Single swaps in a nanobody directed at a Crossiella barstar family protein

The target was a barstar family protein from an unclassified Crossiella, and the sequence used may be one domain of it.

Target sequence: MTAVEHVVDGSELRTKRAVLQAFARALSFPDYFGANLDALYDCLTDLSWLPDGAHRLHWTHAEVLRRSDPAAFAGISEVLADAVAANPRLTVQVSA

Starting nanobody (numbered sequentially, not by an antibody scheme): EVQLVESGGGLVQAGGSLRLSCVASGIPLSFLYLAWYRQPPGNERDWVATISELRTKYADSVKGRFTVSRDNAKNTLYLQMNSLEPEDTATYYCWDAFSNIWGQGTLVTVSS

Predicted complex (target, then binder):
């Protein structure tokens, strides 16, 4: 069973805001998305605007954010894990 | 190609201690979101503990007895189990939430 794949290329994404905006573009978040961690969790546990079925978020070159803003990397990672646990439609792959 | 390999299981008497290891390969541990689960004989897998950069969480049944930790240099997650009870008998699994990959499991048997 193949999920719809959504790729975020993190190679130039050095801030929390840049990564969150990239997630918003990749997963087509609603226009009211405020680029914060609570908003990220709400959108990831919803996904009702995407086609029915499973969705996979693949964040590549994530070490760029981890090096430039370790606290942001940790916070985003927590939200991703919490969202995957709460939403069976969502899976995540994080790559360095 | 994330791979998780558990070890450290064995037979231990009630009240004893045991430390389990989960070695990750294919990616640094900091890019994984890891948890311990256990499956008692003939039962479903139960959540035991989760560790992240920000917090550690434990199931009520193991609080105060089990401690999860990690060593990024060895790419290894640990579960220190103290004051073991026969009810802790299970196959213990390491799981990565991001990739949904499980290890093969390591059997812990606690005798009375």

All structures and binding effects described here were computed, and experiments would be needed to confirm them.

Round 1. Y33I replaced a tyrosine in the binder's CDR1 with a smaller, branched aliphatic residue. The starting design had no reliable modelled position on the target, so no contacts could be assigned to Y33. The computed result was weaker binding. The variant could not be placed reliably either, leaving no structural explanation, and the starting design was retained.

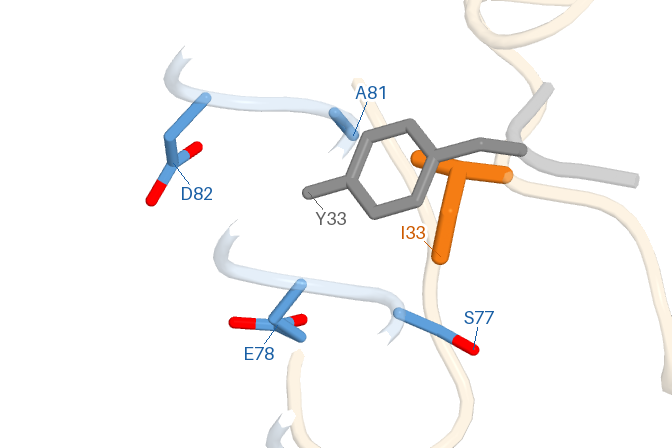
Y33I near target S77, E78, A81 and D82, with the old side chain in gray, the new one in orange and target residues in blue. In every panel, a dashed line is a polar contact in that particular model; the text goes by what most predictions agree on, which may be fewer bonds.

Round 2. S30E put a negative charge in CDR1, at a serine whose contacts were likewise undefined. The variant was predicted to bind the target far better and became the best design so far. The nanobody now took up a definite position, with E30 resting against target R66. No salt bridge was seen between them, but an acidic group near this arginine may have helped to favor one binding orientation.

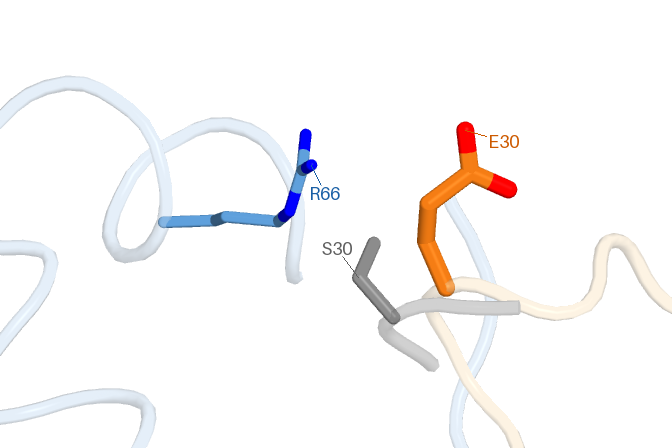
S30E beside target R66.

Round 3. The next change, E53D, shortened an acidic CDR2 side chain that formed a salt bridge with target R66. The predicted outcome was an improvement, and the swap was carried forward with S30E. D53 kept the salt bridge, while binder L54 gained contact with target E78 and binder K57 lost its salt bridge to that residue. Aspartate may have held the same charge pair with less flexibility, or let the loop sit differently; the contacts did not distinguish these explanations.

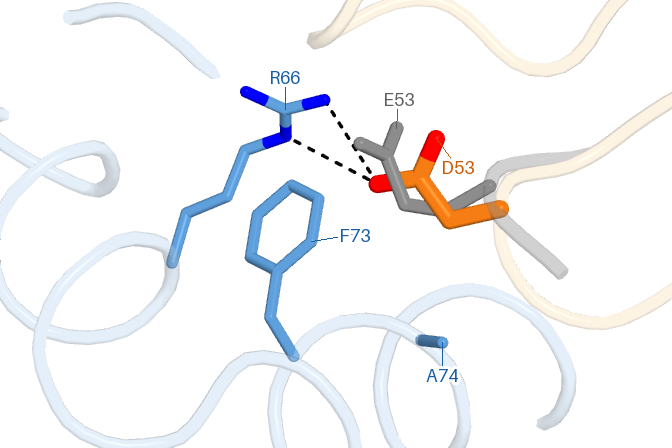
E53D with target R66, F73 and A74.

Round 4. N100R was evaluated in CDR3, where the asparagine had made no consistent contact with the target. This binder was predicted to bind far more strongly than the best design so far and took its place, as S30E+E53D+N100R. R100 hydrogen-bonded to the backbone of target V84, N87, P88 and L90 and lay against V84 and P88. Here a target helix ends in a loop, an arrangement that tends to leave carbonyl oxygens exposed. Arginine probably suited it through its long reach and its positively charged tip, which can donate hydrogen bonds in several directions.

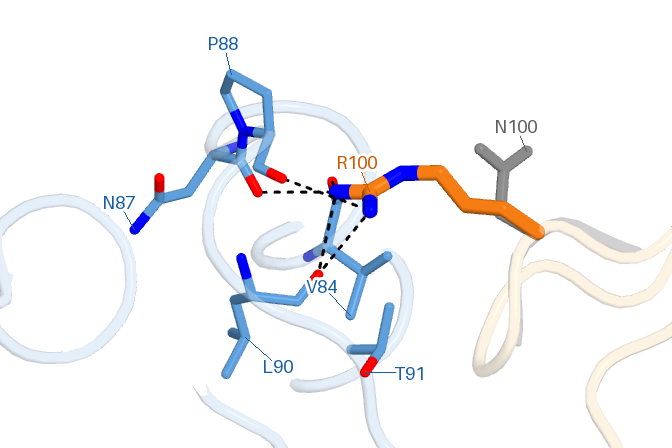
N100R with target V84, N87, P88, L90 and T91.

Round 5. F98S removed an aromatic ring from CDR3. F98 had packed against target S77, L80 and A81 on the helix and V92 and V94 on a strand, and its backbone had hydrogen-bonded to that of V92. Computed binding was far weaker, and F98 was kept. With serine, the nanobody no longer had a dependable position on the target. This suggested that the ring anchored the complex by filling a largely hydrophobic groove between helix and strand.

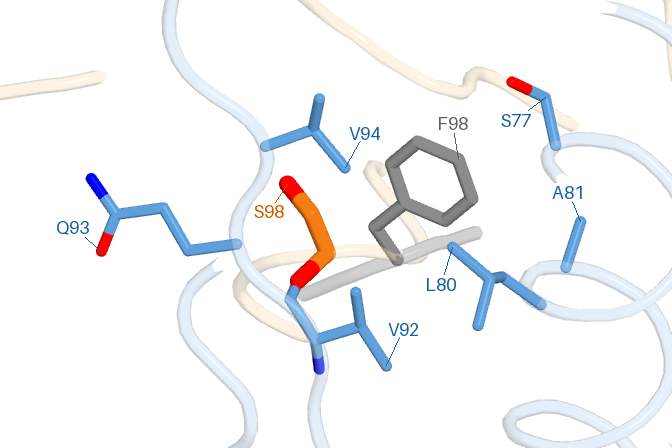
F98S with target S77, L80, A81, V92, Q93 and V94.

Round 6. I27V trimmed a methyl group from a CDR1 residue that lay against target Q93. The variant was predicted to bind about as well as the best design so far and was not adopted. V27 lost the Q93 contact and only grazed target V94, so the original contact had probably contributed little.

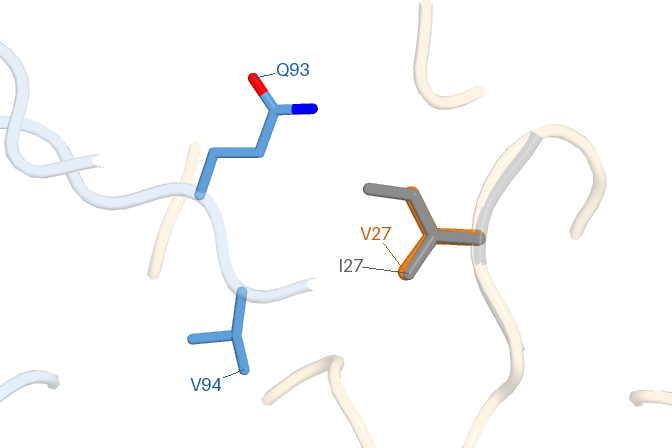
I27V near target Q93 and V94.

Round 7. With I27S, the same isoleucine next to target Q93 gave way to a small polar residue. The predicted outcome was essentially no change, and I27 stayed. Like valine, serine merely brushed target V94. Tolerance of both swaps suggested a peripheral position that needed neither bulk nor hydrophobicity.

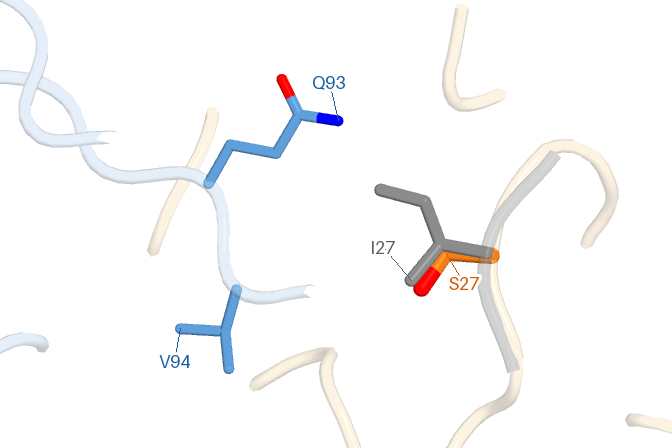
I27S near target Q93 and V94.

Round 8. R100Y was evaluated, placing an aromatic ring where the binder's arginine had bonded to the target backbone from V84 to L90. This binder was expected to bind far more weakly than the best design so far and was set aside. Y100 touched V84 but made none of the hydrogen bonds. Elsewhere, binder K57 regained its salt bridge with target E78 and binder L54 lost contact with it. A neutral ring bearing one hydroxyl apparently could not stand in for the charged guanidinium group.

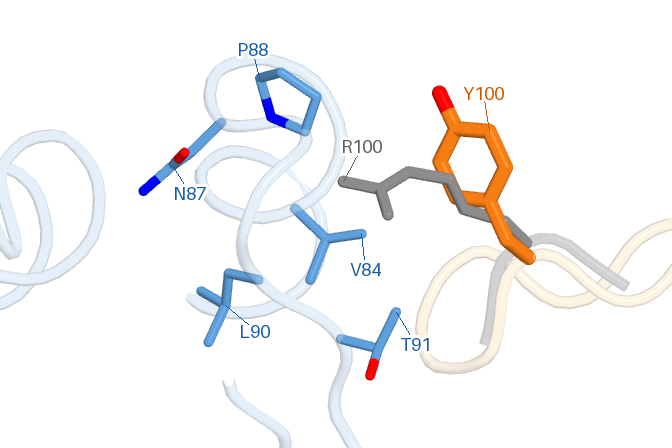
R100Y with target V84, N87, P88, L90 and T91.

Round 9. F98W enlarged the binder's ring in the groove lined by target S77, L80, A81, V92 and V94. Computed binding was about the same, and phenylalanine was retained. W98 preserved all of that packing and the backbone hydrogen bond with V92. It added a hydrogen bond to the backbone of S77, and binder D53 came into contact with target A74. The groove seemed to have room for a larger aromatic residue, although the extra contacts brought no clear predicted benefit.

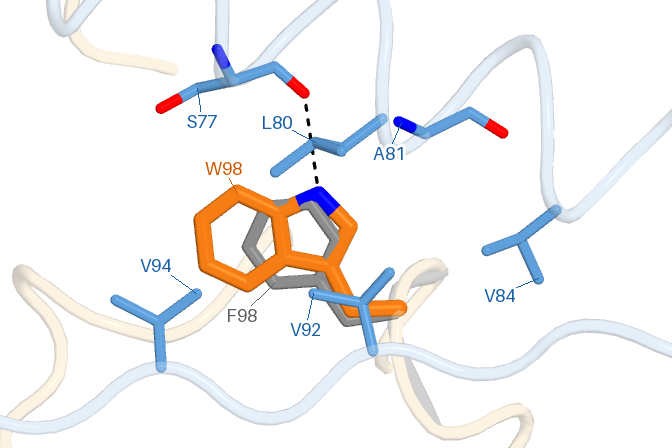
F98W with target S77, L80, A81, V84, V92 and V94.

Round 10. F98I exchanged the ring that spanned the target's helix and strand for a β-branched aliphatic side chain. The variant was predicted to bind far worse and was dropped. I98 still touched target S77, L80, A81 and V92, but lost V94 and the backbone hydrogen bond with V92. Binder R100 also lost its hydrogen bond and packing with target P88, while binder Y33 gained a hydrogen bond to target E78. Hydrophobicity alone appeared insufficient, perhaps because branching close to the backbone disturbed the seating of CDR3.

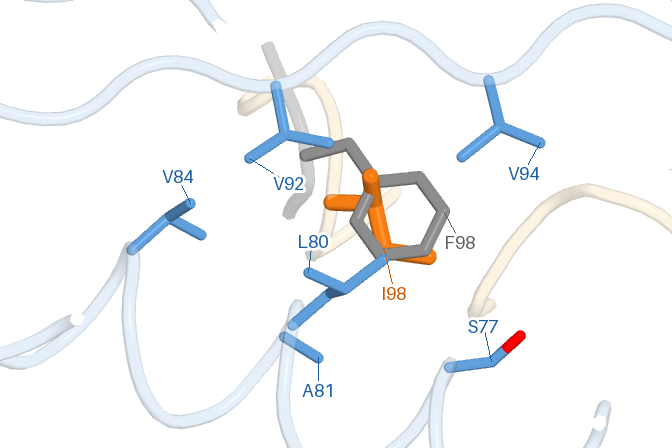
F98I with target S77, L80, A81, V84, V92 and V94.

Round 11. Another change, R100K, conserved the positive charge of the binder residue that engaged target V84, N87, P88 and L90. The predicted outcome was a decline, though a milder one than with tyrosine, and arginine stayed. K100 hydrogen-bonded to the backbone of V84, N87 and L90 and packed against V84 and T91, but no longer engaged P88. Its compact amino group probably covered less of the loop than the broad tip of arginine.

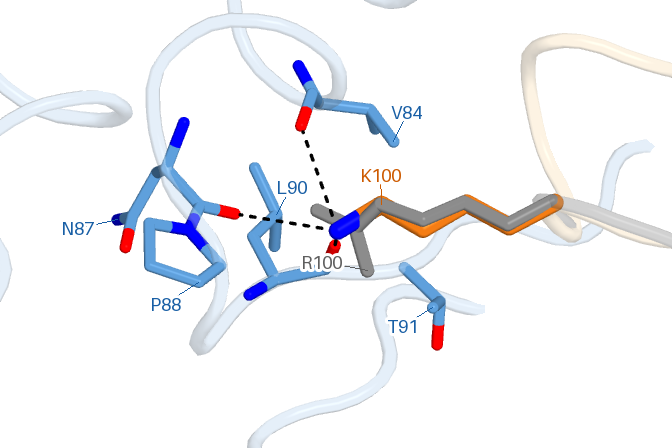
R100K with target V84, N87, P88, L90 and T91.

Round 12. R100Q was evaluated, substituting a neutral amide for the arginine that bonded to the target's helix end and loop. This binder was modelled as binding far more weakly than the best design so far and was not kept. Q100 retained only the packing against target V84. Glutamine can donate hydrogen bonds, so their absence suggested that the site also required reach, positive charge or both.

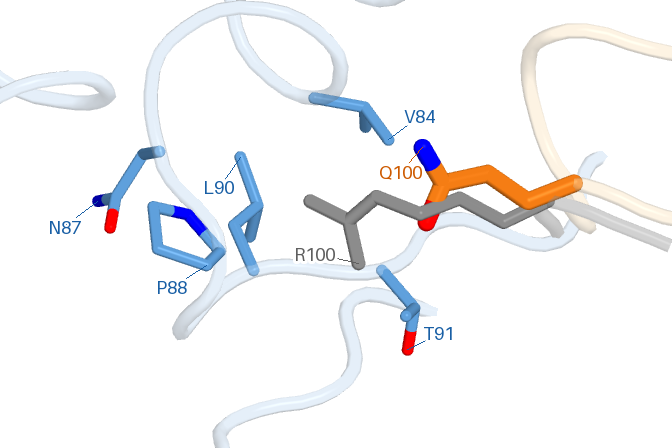
R100Q with target V84, N87, P88, L90 and T91.

Round 13. Y33W enlarged the CDR1 tyrosine, which in the best design so far lay against target S77, E78 and A81. Computed binding was weaker, and Y33 remained. W33 touched the same helix residues, but binder L54 lost its contact with target E78. The bulkier ring may have shifted the neighboring CDR2, though the contacts gave little explanation for the decline.

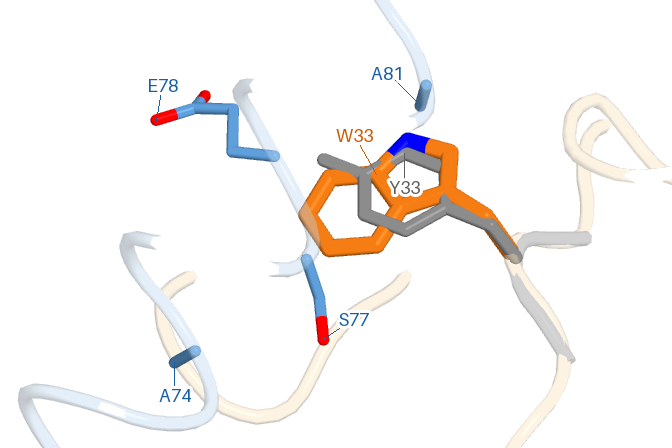
Y33W with target A74, S77, E78 and A81.

Round 14. F98L put leucine in place of the ring that reached from target S77 to V94. The variant was predicted to bind worse, though less severely than with isoleucine, and was not carried forward. L98 kept target L80, A81 and V92 and the backbone hydrogen bond with V92, but lost S77 and V94. Leucine, which branches farther from the backbone, seemed to leave the loop seated while only partly filling the groove.

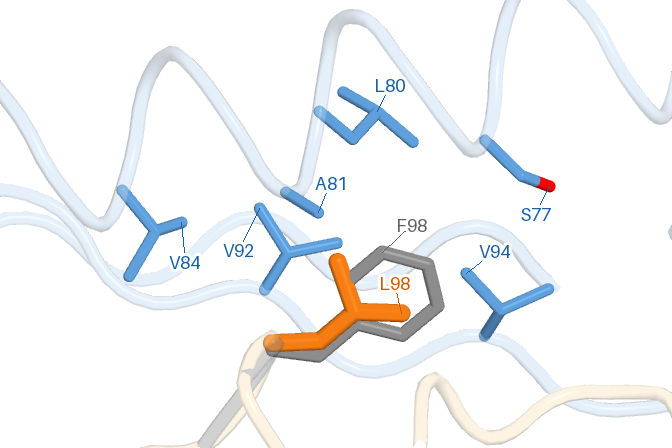
F98L with target S77, L80, A81, V84, V92 and V94.

Round 15. The change F98N introduced a polar amide where the binder's phenylalanine had packed among target S77, L80, A81, V92 and V94. The predicted outcome was a large decline, and F98 again stayed. N98 touched only V92 and kept the backbone hydrogen bond to it. Binder Y33 and S52 gained hydrogen bonds to target E78, but neither these nor the backbone pairing appeared to compensate for the lost hydrophobic packing.

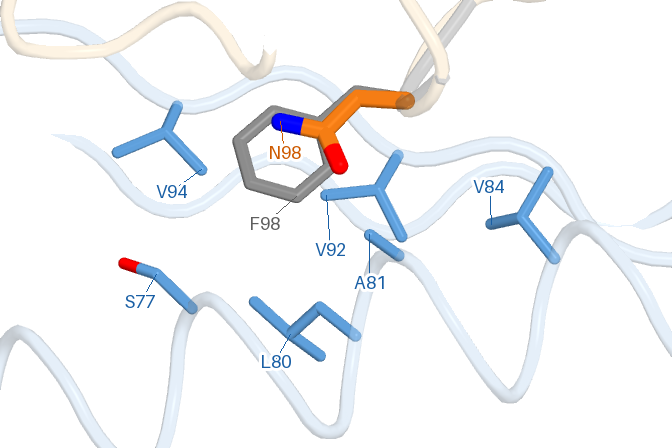
F98N with target S77, L80, A81, V84, V92 and V94.

Round 16. R100W was evaluated, placing an indole at the binder position that had hydrogen-bonded to target V84, N87, P88 and L90. This binder was predicted to bind far more weakly than the best design so far and was not adopted. Like tyrosine and glutamine, W100 only packed against V84. Bulk was apparently no substitute for a charged group able to reach the backbone oxygens.

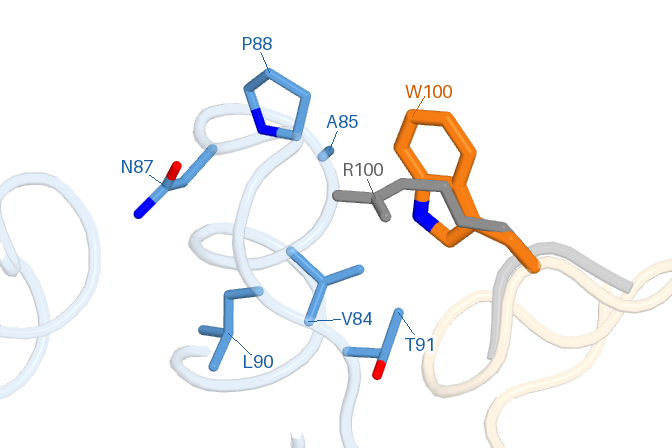
R100W with target V84, A85, N87, P88, L90 and T91.

The best design overall was S30E+E53D+N100R, which had a confidently modelled interface and was predicted to bind far better than the starting nanobody.

Final sequence: EVQLVESGGGLVQAGGSLRLSCVASGIPLEFLYLAWYRQPPGNERDWVATISDLRTKYADSVKGRFTVSRDNAKNTLYLQMNSLEPEDTATYYCWDAFSRIWGQGTLVTVSS

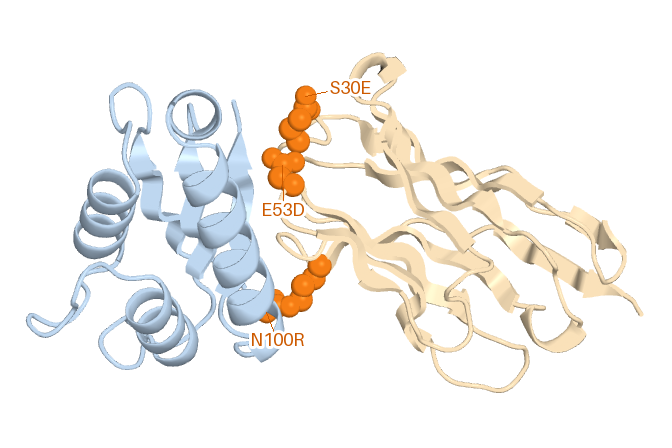
The final complex, with the target in pale blue, the binder in pale orange and side chains that differ from the start as orange spheres.

The predictions favored a binder whose CDR3 served two neighboring sites on this target. The groove formed by target S77, L80, A81, V92 and V94 called for an aromatic residue at binder position 98, either phenylalanine or tryptophan, with its backbone paired to V92. The target backbone at V84, N87, P88 and L90 called for a long, positively charged hydrogen-bond donor at position 100, with arginine preferred to lysine. Near target R66, acidic residues were favored: glutamate at binder position 30, and aspartate over glutamate at 53. Tyrosine at 33, against the target helix, was preferred to both alternatives tried, whereas position 27 tolerated smaller residues.

Other features of the final model went untested. These included binder F31 against target A62, E63, R66, F73, V94 and A96, salt bridges from binder E1 to target R56 and binder R55 to target E78, and a possibly repulsive approach of binder R70 to target R66. The choices the predictions most clearly argued against were polar or β-branched residues at binder position 98 and neutral residues at position 100, whether amide or aromatic.